A phenylalanine set beside a cluster of methionines distinguishes the largely helical site considered here, on an HPt domain-containing protein from Bacteroidota. The binder is a nanobody, and residues are numbered sequentially along each chain, not by an antibody scheme. All structures and outcomes come from computation, and none from experiment.

The target sequence is: MSEEKLYDLEQLNAIAAGNDDFVTKMVNMFLEMTPALVDRIEAGLQTQDWAEVRSAAHKMKPSVDMMGIKSLHDVVRGIEGNAKTESNLEQIPDLYFKLTDTLEKVYEQLRSR

The starting nanobody is: QVQLQESGGGLVQAGGSLRLSCTTSGLTSSLKALSWFRQAPGEEREFVGAIVMIYGSADYADSVKGRFTISRDNAKNTFYLQMNSLKTEDTAVYYCAALLRWSDLPRGEYDYWGQGTQVTVSS

Predicted structure:
Amino acid sequence: MSEEKLYDLEQLNAIAAGNDDFVTKMVNMFLEMTPALVDRIEAGLQTQDWAEVRSAAHKMKPSVDMMGIKSLHDVVRGIEGNAKTESNLEQIPDLYFKLTDTLEKVYEQLRSR
Amino acid sequence: QVQLQESGGGLVQAGGSLRLSCTTSGLTSSLKALSWFRQAPGEEREFVGAIVMIYGSADYADSVKGRFTISRDNAKNTFYLQMNSLKTEDTAVYYCAALLRWSDLPRGEYDYWGQGTQVTVSS
Repeated sequence: MSEEKLYDLEQLNAIAAGNDDFVTKMVNMFLEMTPALVDRIEAGLQTQDWAEVRSAAHKMKPSVDMMGIKSLHDVVRGIEGNAKTESNLEQIPDLYFKLTDTLEKVYEQLRSR
Repeated sequence: QVQLQESGGGLVQAGGSLRLSCTTSGLTSSLKALSWFRQAPGEEREFVGAIVMIYGSADYADSVKGRFTISRDNAKNTFYLQMNSLKTEDTAVYYCAALLRWSDLPRGEYDYWGQGTQVTVSS
């Protein structure tokens, strides 16, 4: 084994009832749409636009959950929650780094499956 | 709590069209996915199609692709299955099913199911 798998498509496969085209379509949508949400979080951090950080993190939750990326479950919710309450804002850069580091690995794994 | 009610089933001639409805109630948050399944007597339940809310994207079993379409009316909390060019092989009880959460749920199945509506396609 070369590295630990960071995503889990078992729930999506079960929901699709063995329709592999549906699963592939969802994976492709994730790969296409998620980088833009990451860019929105980064832009909001640079300008201290916490409403934008919250909004982008909020939209990312279902897609991270659908891909079964368990290590990001609390990361995304931490970004959203801290931005929502404008508390513990100093933690968001570290959460953002963890988010981007994990997603880069997930993108590579999903593309090579 | 959460309830799904199918309606719109009936008898239709082959080549005809029918629109099924799945009315949702009792939701405290938005659905993550809504699907249609069907089951003929003595057969296993067969996937028909699903829509995933995050992307608004639907896909279908090969046997119905091009003939069936899933849509929704948020004002009425209702999803539709438009069935065109019906064949006798489409005869079945049709069920809608709802998924409320993607995250750490251990089971790979839908959270709620409707009671079903009968579709009969005559030659």

In the starting model, CDR2 covers that phenylalanine, Phe22, along with target Met26, Met29, Met33 and Met66. CDR3 lies against target Gln11, Leu12 and Ile15, while the framework meets the region around target Ala17 and Asn19. Each round makes replacements in the parent, the best design so far, and they are carried forward only if predicted binding improves.

The first round makes S57A in CDR2, where the serine hydrogen-bonds to target Lys25. The variant is predicted to be a better binder than the parent, and takes its place. The alanine gives up the bond and rests against target Met29, which suggests that a small nonpolar group suits this edge of the methionine cluster.

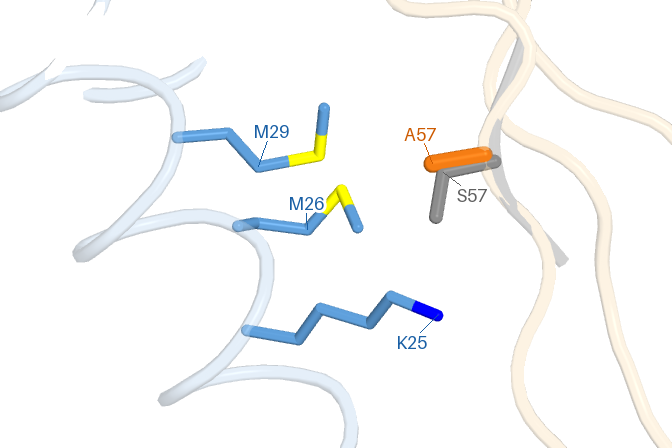
S57A, with the old side chain in gray, the new one in orange, and target Lys25, Met26 and Met29 in blue. In every panel, a dashed line is a polar contact in that particular model; a bond that most other predictions lack is treated as absent in the text.

Round two, D59Q, replaces a CDR2 aspartate lying against target Phe22 and Lys25. The modelled hold is neither tighter nor looser. The glutamine hydrogen-bonds to target Asn19 and the backbone of Ile15 and Ala16, but the pose shifts and binder Phe47 and Ala50 lose contacts, perhaps cancelling the gain.

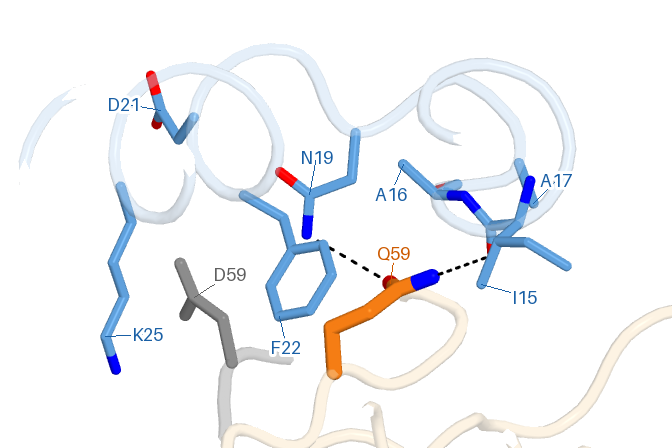
D59Q beside target Ile15, Ala16, Asn19, Phe22 and Lys25.

In round three, V52I+Y55F alters a CDR2 valine touching target Phe22 and Met26, and a tyrosine touching target Met29, Met33 and Met66. Of the two designs, the parent is the better predicted binder. The isoleucine keeps the valine's partners and the phenylalanine adds target Met26 and Phe30, so the contacts do not explain the decline.

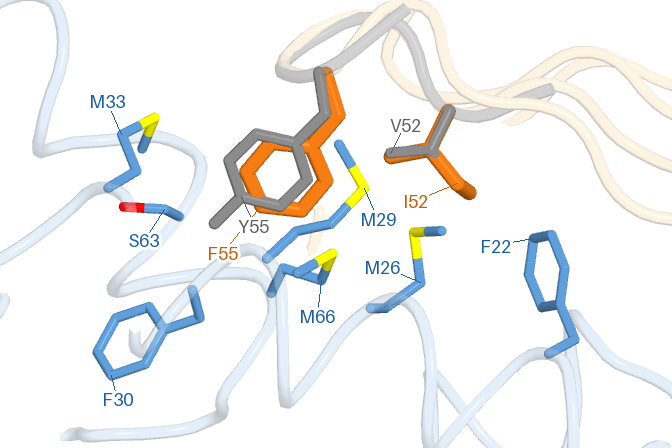
V52I+Y55F among target Phe22, Met26, Met29, Phe30, Met33 and Met66.

Round four, Y55V+D59T, replaces the same tyrosine and the aspartate beside target Phe22 and Lys25. The interface is computed to bind far worse. The valine reaches only target Met29, the threonine hydrogen-bonds to target Asn19, and the pose shifts. Removing the ring from the methionine cluster is a plausible cause, though it is not tested alone.

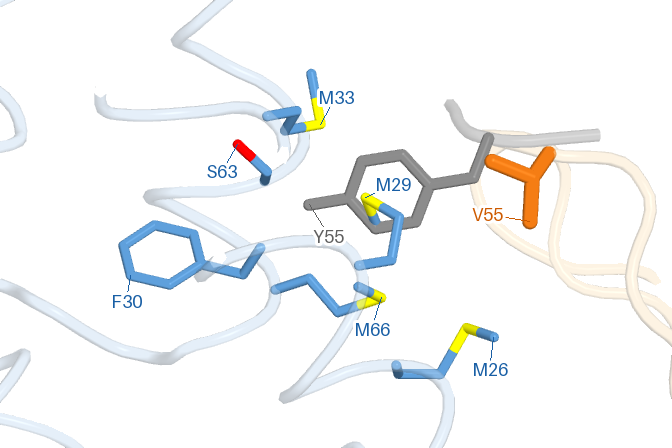
Y55V facing target Met26, Met29, Met33 and Met66.

Round five tests A58P+W102F. The CDR2 alanine bonds through its backbone to target Lys25, and the CDR3 tryptophan spans target Gln11, Leu12, Asp65 and Met66. The variant is predicted to underperform the parent by a wide margin. Proline preserves the backbone bond, whereas phenylalanine trades target Gln11 and Leu12 for Ile15 and Pro62. The smaller ring may bridge the site less well, although proline could also strain its loop.

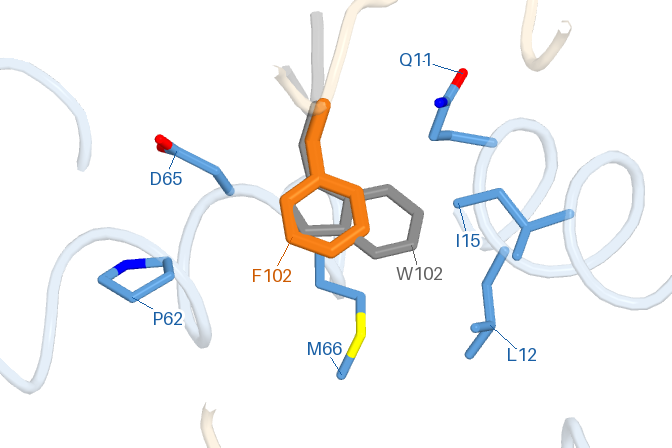
W102F among target Gln11, Leu12, Ile15, Pro62, Asp65 and Met66.

In round six, G56D+D104G replaces a CDR2 glycine with no lasting target contact and a CDR3 aspartate against target Lys70. Predicted binding is stronger than the parent's, and both replacements are kept. Binder Asp56 also lacks a stable partner, while Gly104 makes a backbone hydrogen bond to target Gln11. Glycine may let the loop settle there, but neither replacement can be credited alone.

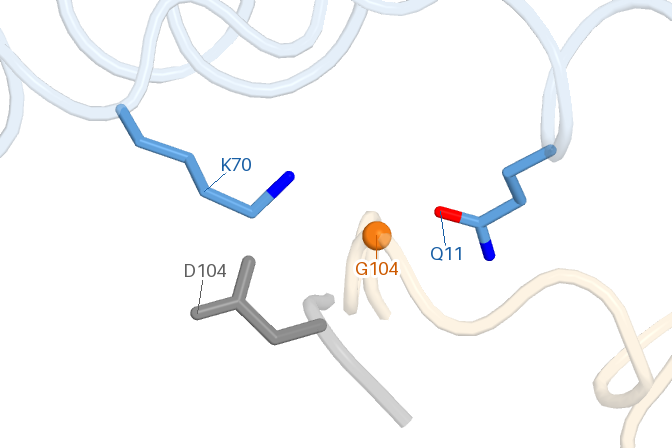
D104G with target Gln11 and Lys70.

Round seven, A50Y+Y55W, enlarges the CDR2 alanine against target Phe22 and the tyrosine now touching target Met29, Phe30, Met33 and Met66. The variant is expected to be a far worse binder than the parent. Both rings reach more of the target, yet binder Phe47 loses target Ala16 and Asn19, and binder Val52 loses target Met26. The added bulk probably displaces its neighbours.

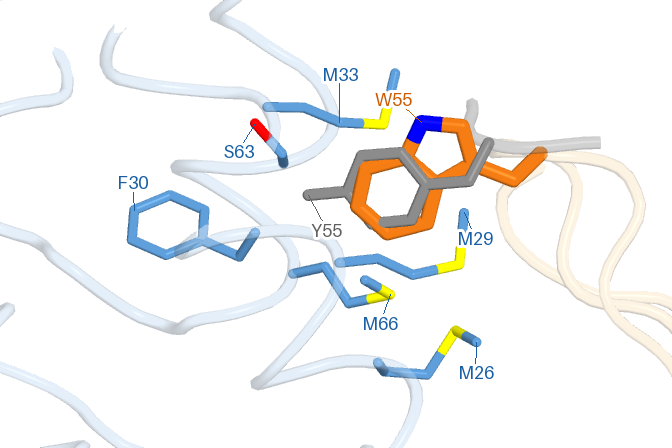
Y55W among target Met26, Met29, Phe30, Met33, Ser63 and Met66.

Round eight makes L99V+G108L in CDR3, where the leucine contacts target Ile15 and the glycine grazes target Gln11 and Ile15. The computed hold loosens. The valine retains Ile15 and the new leucine meets Gln11, but binder Arg101 loses its backbone bond to that glutamine and binder Phe47 leaves target Ala17. These losses may outweigh the added contact.

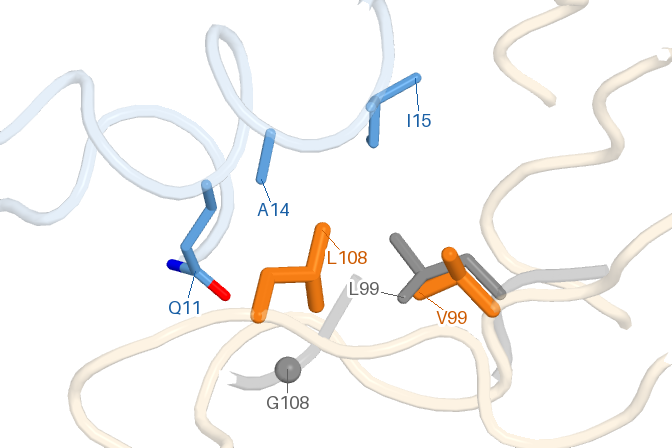
L99V+G108L near target Gln11, Ala14 and Ile15.

In round nine, A33V+G104D changes a CDR1 alanine without a regular target partner and reverts the glycine bonded to target Gln11. Neither parent nor variant emerges as the better predicted binder. The valine reaches target Ile15, the aspartate returns to target Lys70, and binder Arg101 loses its bond to the glutamine. Either the effects offset each other, or glycine at position 104 matters little by itself.

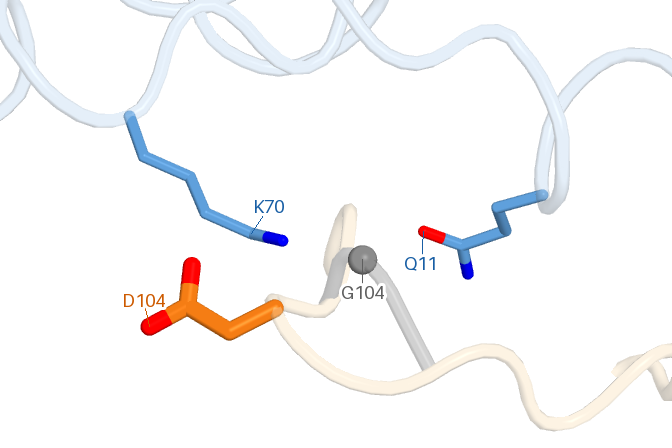
G104D with target Gln11 and Lys70.

Round ten, Y55F+G104Y, takes the hydroxyl off the tyrosine in the methionine cluster and replaces the glycine bonded to target Gln11. The modelled interface binds worse. The phenylalanine adds target Met26, while the new tyrosine exchanges the Gln11 bond for one to target Asp65 and contacts with Gly68, Lys70 and His73. Both variants containing Y55F have declined, hinting at a role for the hydroxyl that the contacts do not reveal.

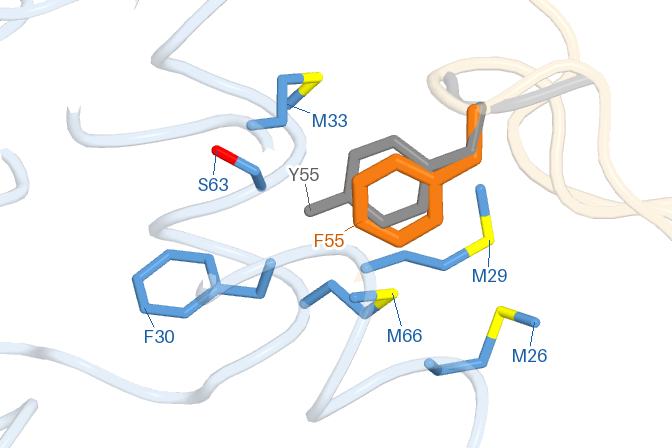
Y55F among target Met26, Met29, Phe30, Met33 and Met66.

Round eleven tests A50Y+P106H, at the alanine against target Phe22 and a CDR3 proline against target Glu10. In the prediction, the variant falls far short of the parent. The tyrosine stays on Phe22, and the histidine bonds to the backbone of target Ile15 and Ala16. Binder Phe47 again loses target Ala16 and Asn19, consistent with crowding around position 50.

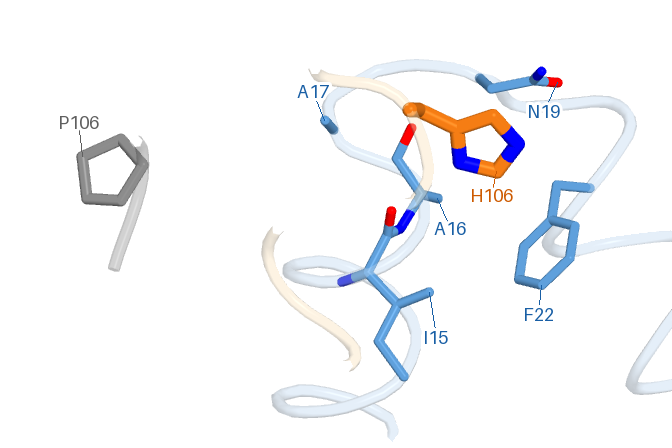
P106H near target Ile15, Ala16 and Phe22, with the old binder superimposed on the new pose.

In round twelve, D59G+L105N replaces the aspartate against target Phe22 and Lys25 and a CDR3 leucine that only brushes target Gln11. Relative to the parent, computed binding is stronger, and the pair is carried forward. The glycine merely skims Phe22 and the asparagine remains marginal, so no new contact accounts for the gain. Removing a charge from beside an aromatic ring, or a poorly buried leucine from the loop, might help.

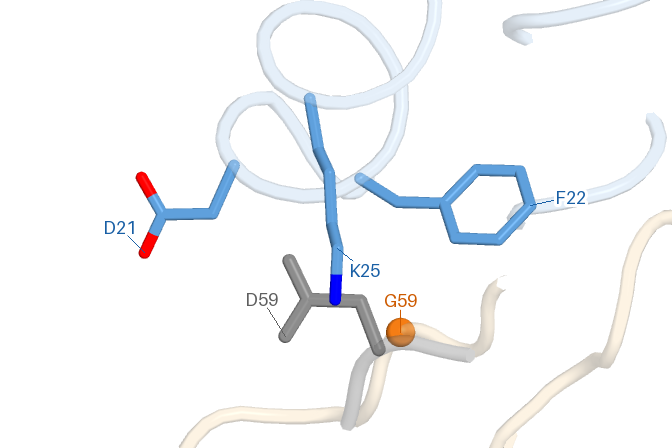
D59G beside target Asp21, Phe22 and Lys25.

Round thirteen, Y55E+A57R, changes the tyrosine in the methionine cluster and the alanine now lightly touching target Lys25, Met26 and Met29. The variant is predicted to be a worse binder than the parent. The glutamate finds no stable contact, and the arginine lies along Met29. Charged groups probably suit this nonpolar surface poorly.

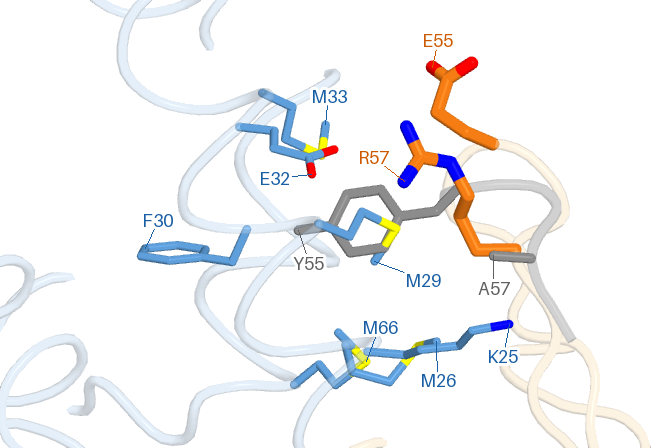
Y55E+A57R facing target Lys25, Met29, Glu32, Met33 and Met66.

Round fourteen makes A50W+W102L, at the alanine on target Phe22 and the tryptophan spanning target Gln11, Leu12, Ile15, Asp65 and Met66. The expected hold is far looser. The leucine touches only target Pro62 and Met66, while the new tryptophan reaches target Leu12, Ile15, Phe22 and Met26. A large ring at position 50 apparently cannot stand in for the one at 102, and may itself crowd the site.

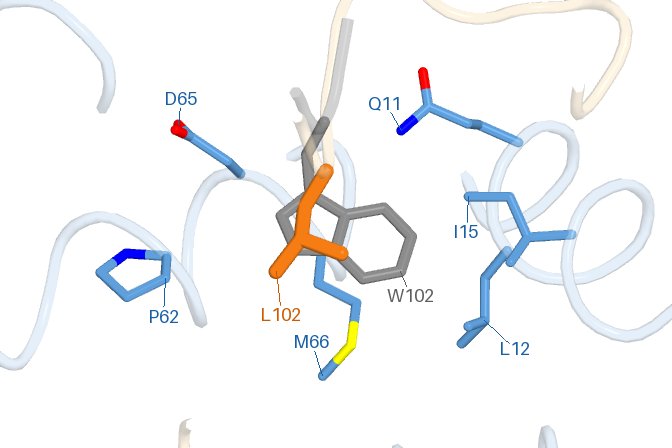
W102L among target Gln11, Leu12, Ile15, Pro62, Asp65 and Met66.

In round fifteen, W102M replaces that same bridging tryptophan alone. Of the two designs, the parent is by far the better predicted binder. The methionine keeps only target Gln11 and Met66, and binder Ser103 and Gly104 lose their backbone bonds to the glutamine. This isolates the tryptophan's importance: its broad, rigid ring likely both covers the surface and positions the adjoining loop.

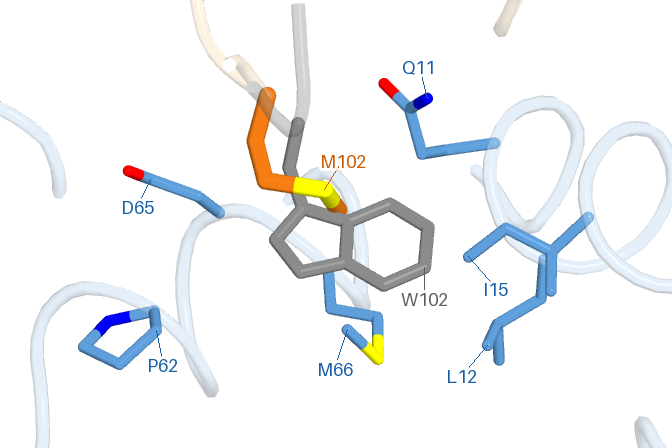
W102M among target Gln11, Leu12, Ile15, Pro62, Asp65 and Met66.

Round sixteen, Y55V+G59Q, replaces the tyrosine on target Met29, Phe30, Met33 and Met66 and the glycine skimming target Phe22. The interface is modelled as binding far worse. The valine reaches only target Met26 and Met29. The glutamine hydrogen-bonds to target Lys25, but binder Ala58 loses its own bond there. Since glutamine at position 59 was tolerated earlier, the missing ring is the likelier main cause.

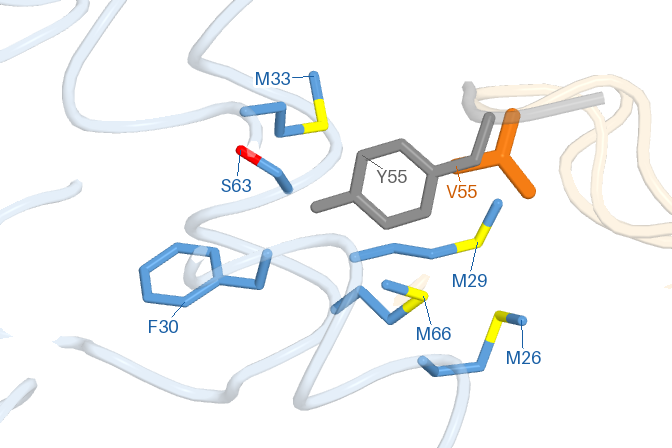
Y55V facing target Met26, Met29, Phe30, Met33 and Met66.

Round seventeen tests Y110W in CDR3, where the tyrosine leans on target Ile15 and hydrogen-bonds to its backbone. The variant is predicted to perform like the parent. Tryptophan reproduces both interactions, although some contacts lapse elsewhere, so either aromatic hydrogen-bond donor seems to serve.

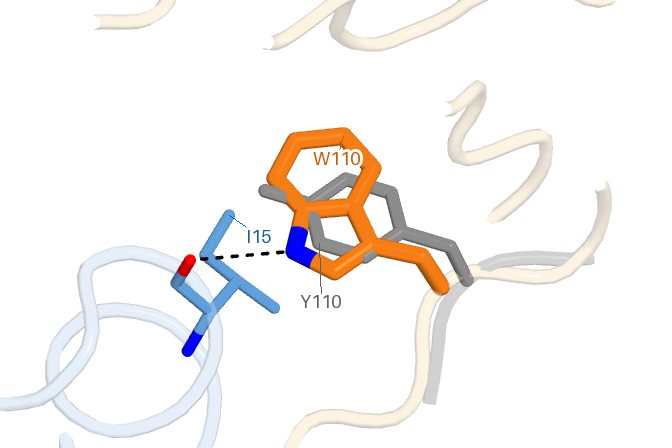
Y110W against target Ile15.

In round eighteen, V52T+R101K changes the valine on target Phe22 and Met26 and the CDR3 arginine whose backbone bonds to target Gln11. Computed binding is about equivalent to the parent's. Both positions keep their partners, presumably because threonine resembles valine in shape and a backbone bond does not require arginine.

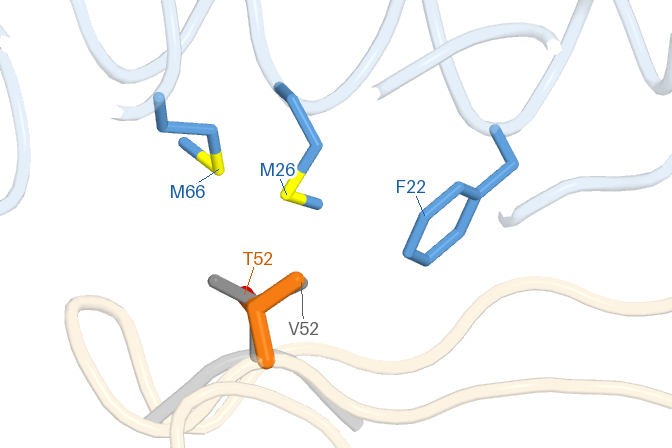
V52T beside target Phe22, Met26 and Met66.

The best design overall is the product of round twelve, carrying G56D+S57A+D59G+D104G+L105N. It is predicted to bind far better than the starting nanobody, and its interface is modelled with confidence.

Its sequence is: QVQLQESGGGLVQAGGSLRLSCTTSGLTSSLKALSWFRQAPGEEREFVGAIVMIYDAAGYADSVKGRFTISRDNAKNTFYLQMNSLKTEDTAVYYCAALLRWSGNPRGEYDYWGQGTQVTVSS

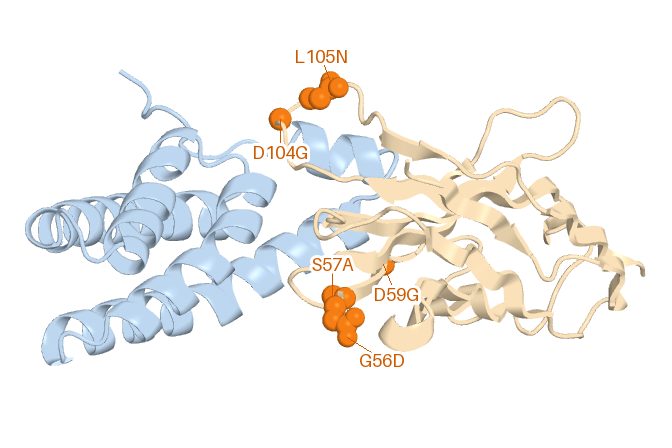
The final complex, with the target in pale blue, the binder in pale orange and side chains that differ from the start as orange spheres.

The predictions favor a binder built around two aromatic anchors. Binder Trp102 bridges from target Gln11, Leu12 and Ile15 to Asp65 and Met66, and binder Tyr55 lies among target Met29, Phe30, Met33 and Met66. Every variant lacking either fares worse, although only the tryptophan is tested alone. Around them, the favored design has compact side chains at positions 50 and 52 over target Phe22, Phe47 against target Ala16, Ala17 and Asn19, and a leucine at 99 and an aromatic donor at 110 on target Ile15. Its backbone supplies hydrogen bonds to target Gln11, Asn19 and Lys25, and binder Lys65 forms a salt bridge with target Asp21.

The predicted gains come with alanine at binder position 57 and, as members of pairs, glycines at 59 and 104. The models argue against shrinking either anchor, bringing charge to the methionine cluster through positions 55 and 57, or putting a large ring at position 50. Extra contacts alone are a poor guide at this site, particularly when they cost existing ones.